Designing a nanobody against an ArsR family regulator

One glutamate stands out beside the nonpolar helical surface of this site, its charge paired with an arginine of the starting nanobody. It belongs to the target, an ArsR family transcriptional regulator from Pelagibacterium. All structures and binding effects here are inferred by computation, and none is measured.

Target sequence: MDDDSLFRALADPTRRAIFERLASGPSNASGLREGFGISQPAMSQHLGVLVGAGLVRQEREGRFVNYEVDPAGIGRIGNWLRRYQVYWPSRMADLDEVLREMDQ

Starting nanobody: QVQLQESGGGLVQPGGSLRLSCAASGSFTSSMIMGWYRQAPGKQRELVAAIASSGSAGYADSVKGRFTISRDNAKNTVYLQMNSLKPEDTAVYYCTAFNLRVLLEYWGQGTQVTVSS

Predicted starting complex, target first:
Amino acid sequence: MDDDSLFRALADPTRRAIFERLASGPSNASGLREGFGISQPAMSQHLGVLVGAGLVRQEREGRFVNYEVDPAGIGRIGNWLRRYQVYWPSRMADLDEVLREMDQ
Amino acid sequence: QVQLQESGGGLVQPGGSLRLSCAASGSFTSSMIMGWYRQAPGKQRELVAAIASSGSAGYADSVKGRFTISRDNAKNTVYLQMNSLKPEDTAVYYCTAFNLRVLLEYWGQGTQVTVSS
């Protein structure tokens, strides 16, 4: 699994939102698609990218595939961020300021 | 603005057990992934375990079957039950929370775990 796959997985705001939704509980693709209002091929592509990056795992239950977050994938994200020296607020006191700046 | 406070570290003999706790406060949200990293002297920091609010958990291979992570969403607290401890588990253990929406990691100050006879 290469560094480019992690970047691609996290670059899309919709994919980050899908990951956050799965952090609250597992779901199949059909359930996720309704909540995001996107086509079946688009959702399948997003889930494929997340699975390929090791951030989401899938389990087959009969005819259905359920997806859930793999929280161990957080370690790979953290290592990737630190290696590329991407500017991100590391101080907790600055979080609200960063969020305000991003909304501009 | 997220504060993470670890507790439960200490000195234990090989084969023993410890339970670490970490309480989150401040602007913490339940959608954040909580977890534990550790760092031994002269080594790189490594992920030990992480858990989502759903209860979905992941572990490093080196601790699978010996460590169990759990989470109490009502108390914003994560726990790490460490059984069958080995000298190579000796490290400072850091509690973490990760906000995926903005890609921010929050860290506690760490708690020392020492496994020695």

Numbering is sequential along each chain, with no antibody scheme applied. The glutamate is target E20, contacted by binder S31 and R101. Each candidate mutates the template, meaning the best binder so far, and is compared with it.

1. I51T+L104M changes two peripheral residues: I51 in CDR2 grazes target P71, and L104 in CDR3 grazes target P89. Predicted affinity rises, and this becomes the template. T51 remains peripheral, while M104 packs against target M92, and binder I33 and L100 gain target F19 and L10, respectively. The flexible methionine may reach nonpolar surface more easily, but neither mutation is tested alone.

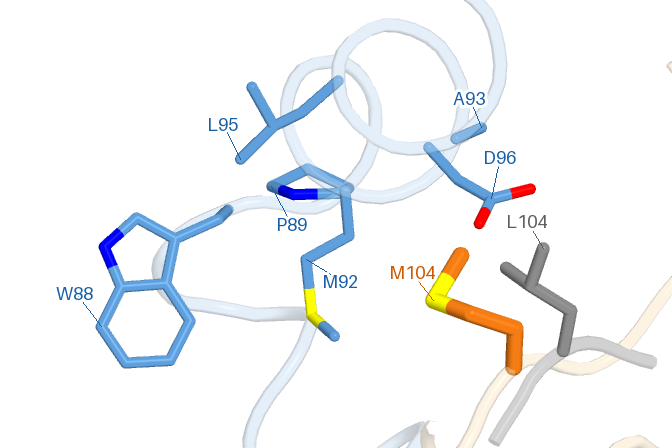
L104M near target W88, P89 and M92, with the old side chain gray, the new one orange and target residues blue. Each close-up shows one of several predicted models, with close polar atoms joined by dashes; the text goes by what most predictions agree on, which may be fewer bonds.

2. S54I+N99W+R101I replaces three polar residues. S54 in CDR2 shares a backbone hydrogen bond with target A23 and touches S24. In CDR3, N99 has no steady partner, while R101 contacts target R16 and A17 and forms a salt bridge with E20. Predicted affinity falls sharply, and no reliable pose emerges. Losing the salt bridge is a plausible cause, though the added bulk at the other positions could also matter.

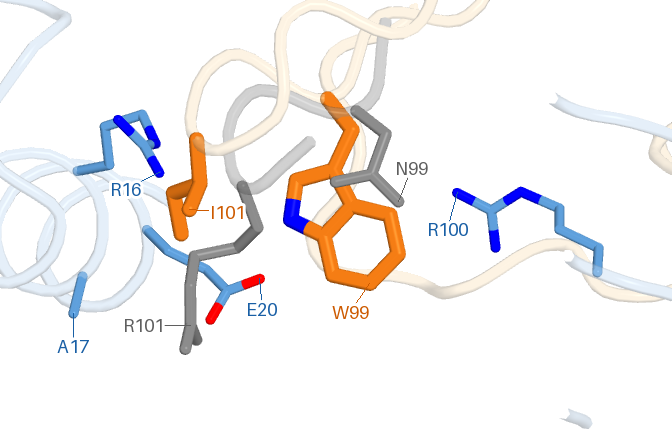
R101I and N99W laid onto the template's pose, near target R16, A17, E20 and R100.

3. F98V shrinks a CDR3 side chain that lies against target I74, I77 and L81. It is predicted to weaken binding greatly. Valine retains only L81, and the pose shifts, breaking contacts with target P71 and A72 while adding others at R16, I77 and R82. In this template, the ring seems to span a hydrophobic patch that valine cannot cover.

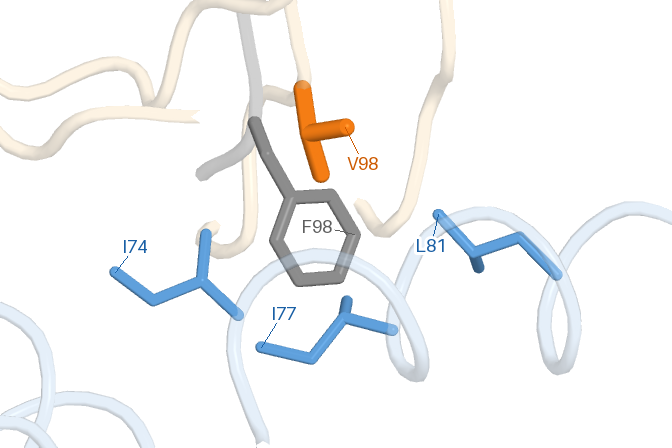
F98V beside target I74, I77 and L81.

4. G58F puts a ring on a CDR2 glycine that only brushes target D70, P71 and A72. The mutation is predicted to be harmless, but brings no gain and is not kept. In a shifted pose, F58 rests on target I74 and G75, while binder I33, L47 and A50 each lose a contact. The gains and losses may cancel.

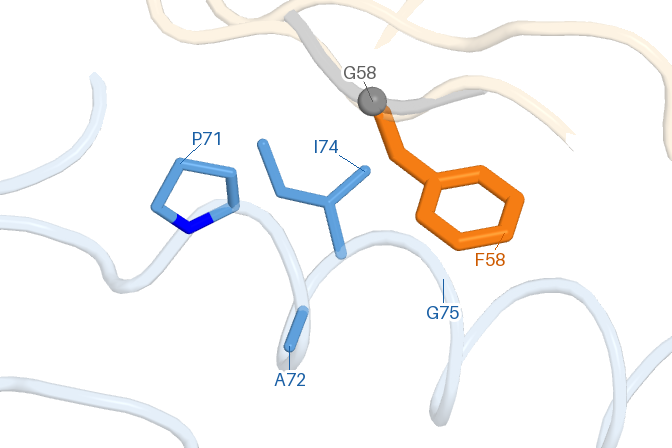
G58F near target P71, A72, I74 and G75, with the old binder laid onto the new pose.

5. I33F+S54R+L100I alters all three CDRs. Binder I33 touches target F19, P71 and I74, binder S54 meets A23 and S24, and binder L100 meets L10 and F19. The candidate comes out behind in the prediction. F33 trades target P71 for A23 and V69, R54 adds a hydrogen bond to the target's S24 backbone, and I100 adds target E20 and I77. Binder L47 and A50, however, lose target A72 and P71, which may outweigh those additions.

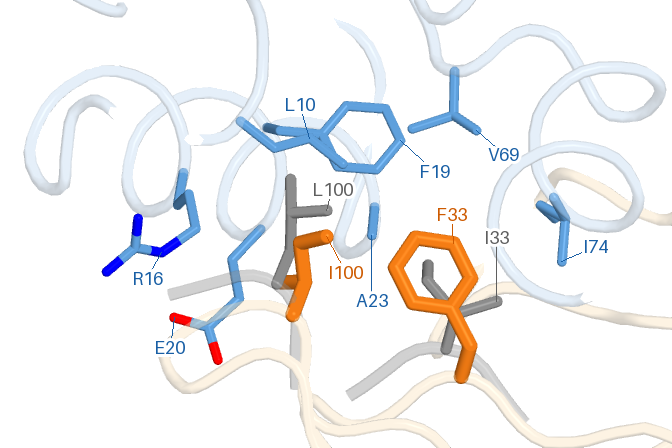
L100I and I33F among target L10, F19, E20, A23, V69 and I74.

6. A52V+G58F+F98V combines the mutations of candidates 3 and 4 with a larger side chain at CDR2 A52, which touches target A23. G58 skims target D70 to A72, and F98 covers I74, I77 and L81. The set is predicted to stabilize the complex and becomes the template. The pose shifts: V52 reaches target A23 and I74, F58 covers I74 and G75, and V98 keeps L81. Framework Y37 also hydrogen-bonds to the backbone of target G78. Since neither G58F nor F98V helps alone, added bulk in CDR2 may complement reduced bulk in CDR3.

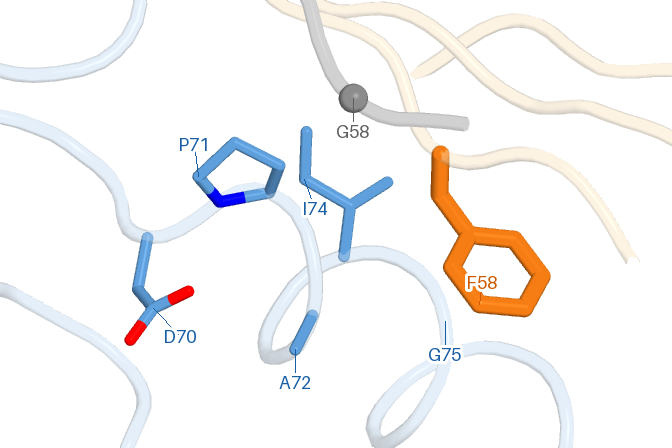
G58F beside target D70, P71, A72, I74 and G75.

7. V52A+F58G+L103F trims the CDR2 residues covering target A23, I74 and G75, and enlarges CDR3 L103, which lies against target R16. The prediction puts this candidate far behind, without a dependable pose. It amounts to candidate 3 plus L103F, so the result fits the idea that binder V98 needs support from CDR2.

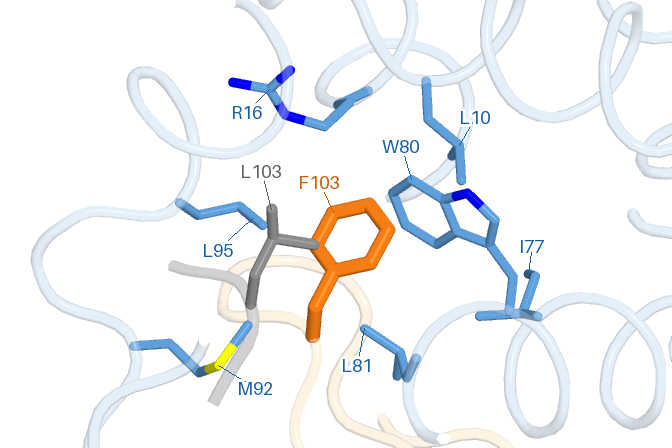
L103F with target L10, R16, W80, L81 and M92.

8. T29S+F58G+V98F alters T29 in CDR1, which has no lasting contact, and reverts F58, on target I74 and G75, and V98, on target L81. This is predicted to be very harmful. S29 remains unengaged, G58 makes only glancing contact, and F98 reaches target I77 and L81 without recovering I74. Restoring the CDR3 ring apparently cannot replace the CDR2 ring here.

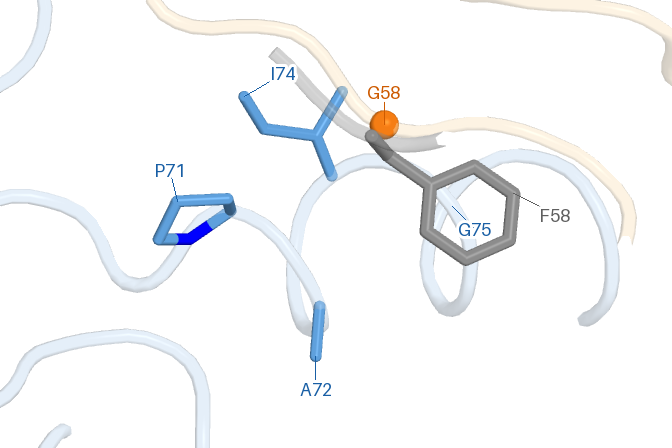
F58G beside target P71, A72, I74 and G75.

9. L103F alone replaces the leucine lying against target R16. Predicted affinity is essentially unchanged, and the template stays. F103 touches target L10, R16, W80, W88 and M92, a largely hydrophobic group that should suit a ring. The contacts do not explain why this brings no gain.

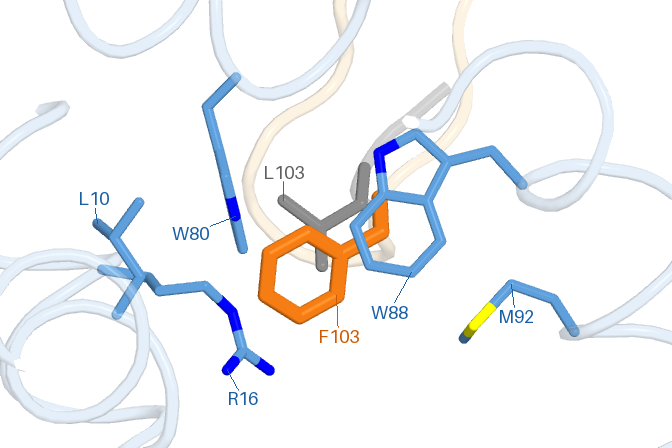
L103F among target L10, R16, W80, W88 and M92.

10. F58G+L103F repeats that mutation beside target R16 and removes the ring from target I74 and G75. The pair is predicted to destabilize the complex severely. F103 packs broadly, now on target R16, W80, L81, L95 and L99, but G58 hardly reaches P71 and I74. Only F58G separates this from candidate 9, which points to lost F58 packing as the cause.

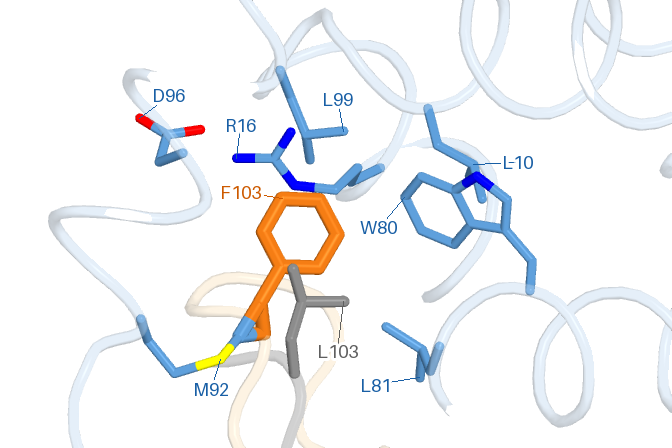
L103F among target R16, W80, L81, M92 and L99.

11. E105D shortens an acidic CDR3 residue that now only skims target L81 and Q85. The candidate comes out level in the prediction and is not adopted. D105 keeps just a faint contact with Q85, suggesting that neither acid contributes much in this pose.

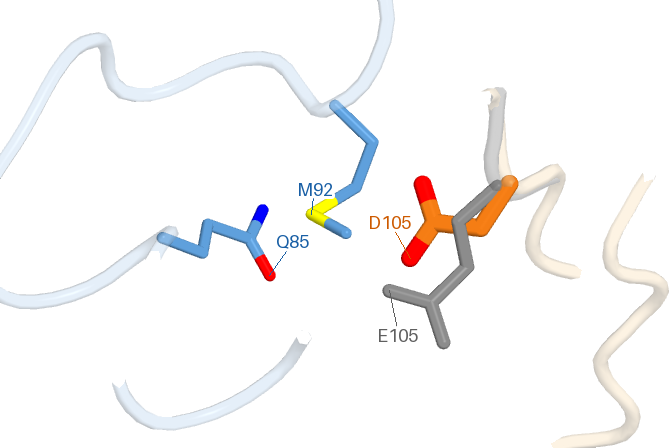
E105D near target Q85 and M92, with the old binder laid onto the new pose.

12. S31D adds a negative charge in CDR1, where serine lightly touches target E20. Predicted affinity falls. D31 sits close to that glutamate, and binder R101 loses its packing against it. Repulsion between the two carboxylates is the likely reason.

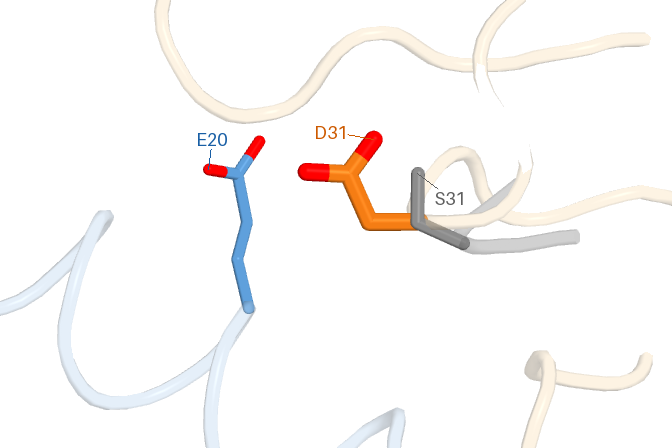
S31D beside target E20.

13. A50V+F58L enlarges CDR2 A50, which just reaches target I74, and puts leucine in place of the ring on I74 and G75. Binding is predicted to weaken. V50 packs against I74, but L58 moves to target P71 and A72. Binder Y37 exchanges its hydrogen bond to target G78 for one to R82, binder E105 forms a salt bridge with R82, and binder L47 loses G75. Leucine may cover the helix less well than a flat ring, although V50 could share the blame.

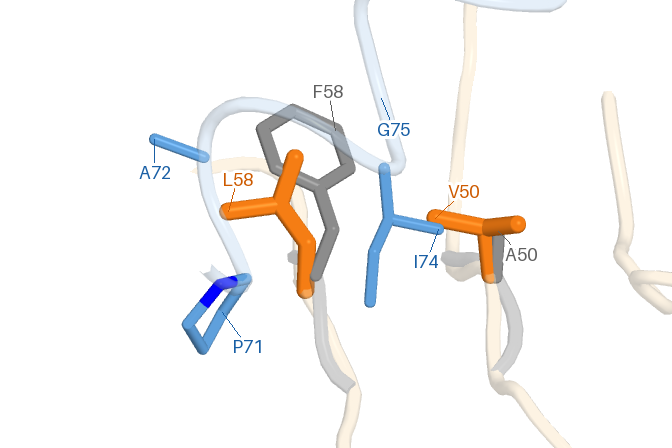
F58L and A50V beside target P71, A72, I74 and G75.

14. S31N+V98E+L103F changes the serine near target E20, the valine on target L81 and the leucine on target R16. Predicted affinity falls steeply, and the binder cannot be placed with confidence. As L103F alone is neutral, suspicion rests mainly on putting a charged glutamate against a hydrophobic patch, though S31N is not tested separately.

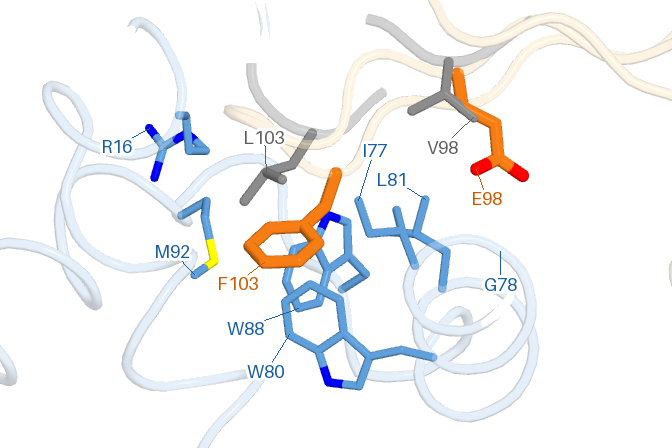
L103F and V98E laid onto the template's pose, near target R16, I77, W80 and L81.

15. E105L swaps the acid at the edge of target L81 and Q85 for a nonpolar side chain. It is predicted to be helpful and enters the template. L105 packs against target L81 and R82, and its backbone hydrogen-bonds to Q85. Binder V102, L103 and M104 gain target M92, L99 and Q85, respectively. Leucine probably suits L81 and the hydrocarbon stem of R82 better than either acid, letting the neighbouring loop settle.

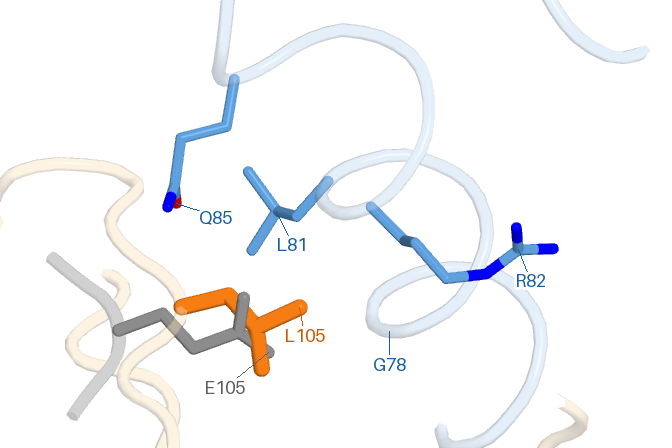
E105L beside target G78, L81, R82 and Q85.

16. S53Y replaces a CDR2 serine that hydrogen-bonds to the backbone of target A23. Predicted affinity holds steady, so the template keeps serine. Y53 gives up the bond and leans on target S24, apparently an even trade.

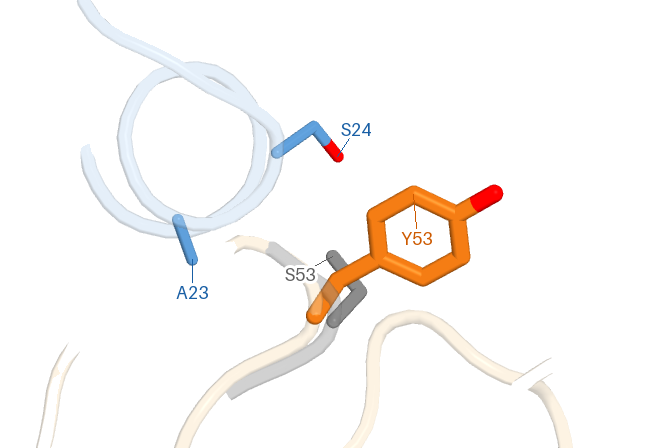
S53Y beside target A23 and S24.

17. F58G+L105E reverts the ring now on target P71 and G75, and the leucine contacting target L81, R82 and Q85. The candidate comes out far behind in the prediction. Both replacements make only slight contact, and binder Y37 loses its bond to target G78. Both mutations probably contribute, in line with candidates 10 and 15.

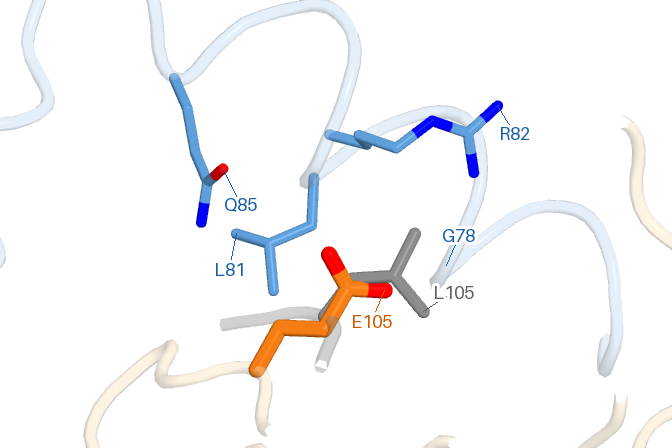
L105E beside target G78, L81, R82 and Q85.

18. V102T exchanges a methyl group for a hydroxyl where CDR3 touches target M92. The mutation is predicted to be harmless, though no improvement, and is not kept. T102 has no steady partner, and binder L100, L103 and M104 each lose a contact. A new hydrogen bond between binder S31 and target E20 may help offset this.

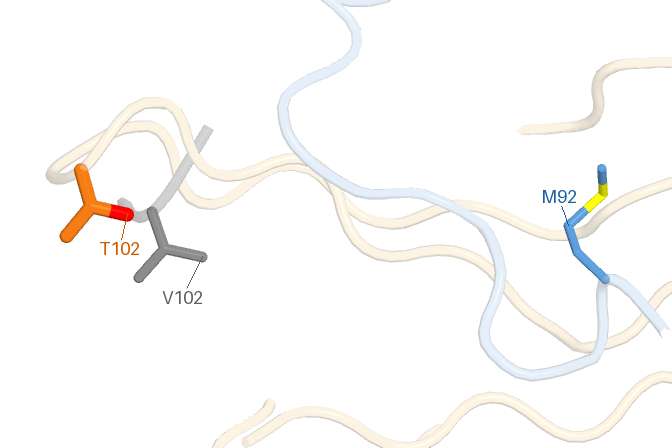
V102T beside target M92.

The best design overall is candidate 15, carrying I51T+A52V+G58F+F98V+L104M+E105L. It comes out far ahead of the start in the prediction, with a confidently modelled interface.

Final nanobody: QVQLQESGGGLVQPGGSLRLSCAASGSFTSSMIMGWYRQAPGKQRELVAATVSSGSAFYADSVKGRFTISRDNAKNTVYLQMNSLKPEDTAVYYCTAVNLRVLMLYWGQGTQVTVSS

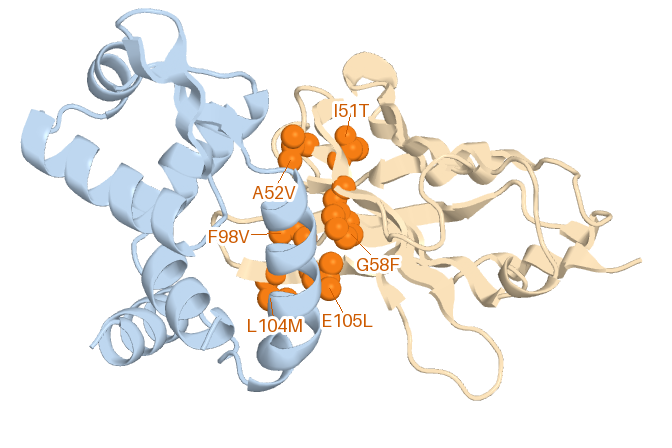
The final complex, with the target pale blue, the binder pale orange and side chains that differ from the start as orange spheres.

The predictions favor a binder that lays nonpolar side chains along the target surface from P71 to R82. The clearest preferences are an aromatic ring at binder position 58, accompanied by valines at 52 and 98, and leucine over an acid at 105. Binder L100 and L103 extend the packing to target F19 and W80, while binder Y37, S53, S54 and R101 supply hydrogen bonds. Binder positions 53, 102 and 103 tolerate the substitutions tried, without predicted gain.

The predictions disfavor removing the binder's F58 ring, shrinking F98 without the accompanying CDR2 mutations, and placing an acid beside target E20. Less certainly, because other mutations accompany them, they disfavor a negative charge at binder position 98 and the loss of R101.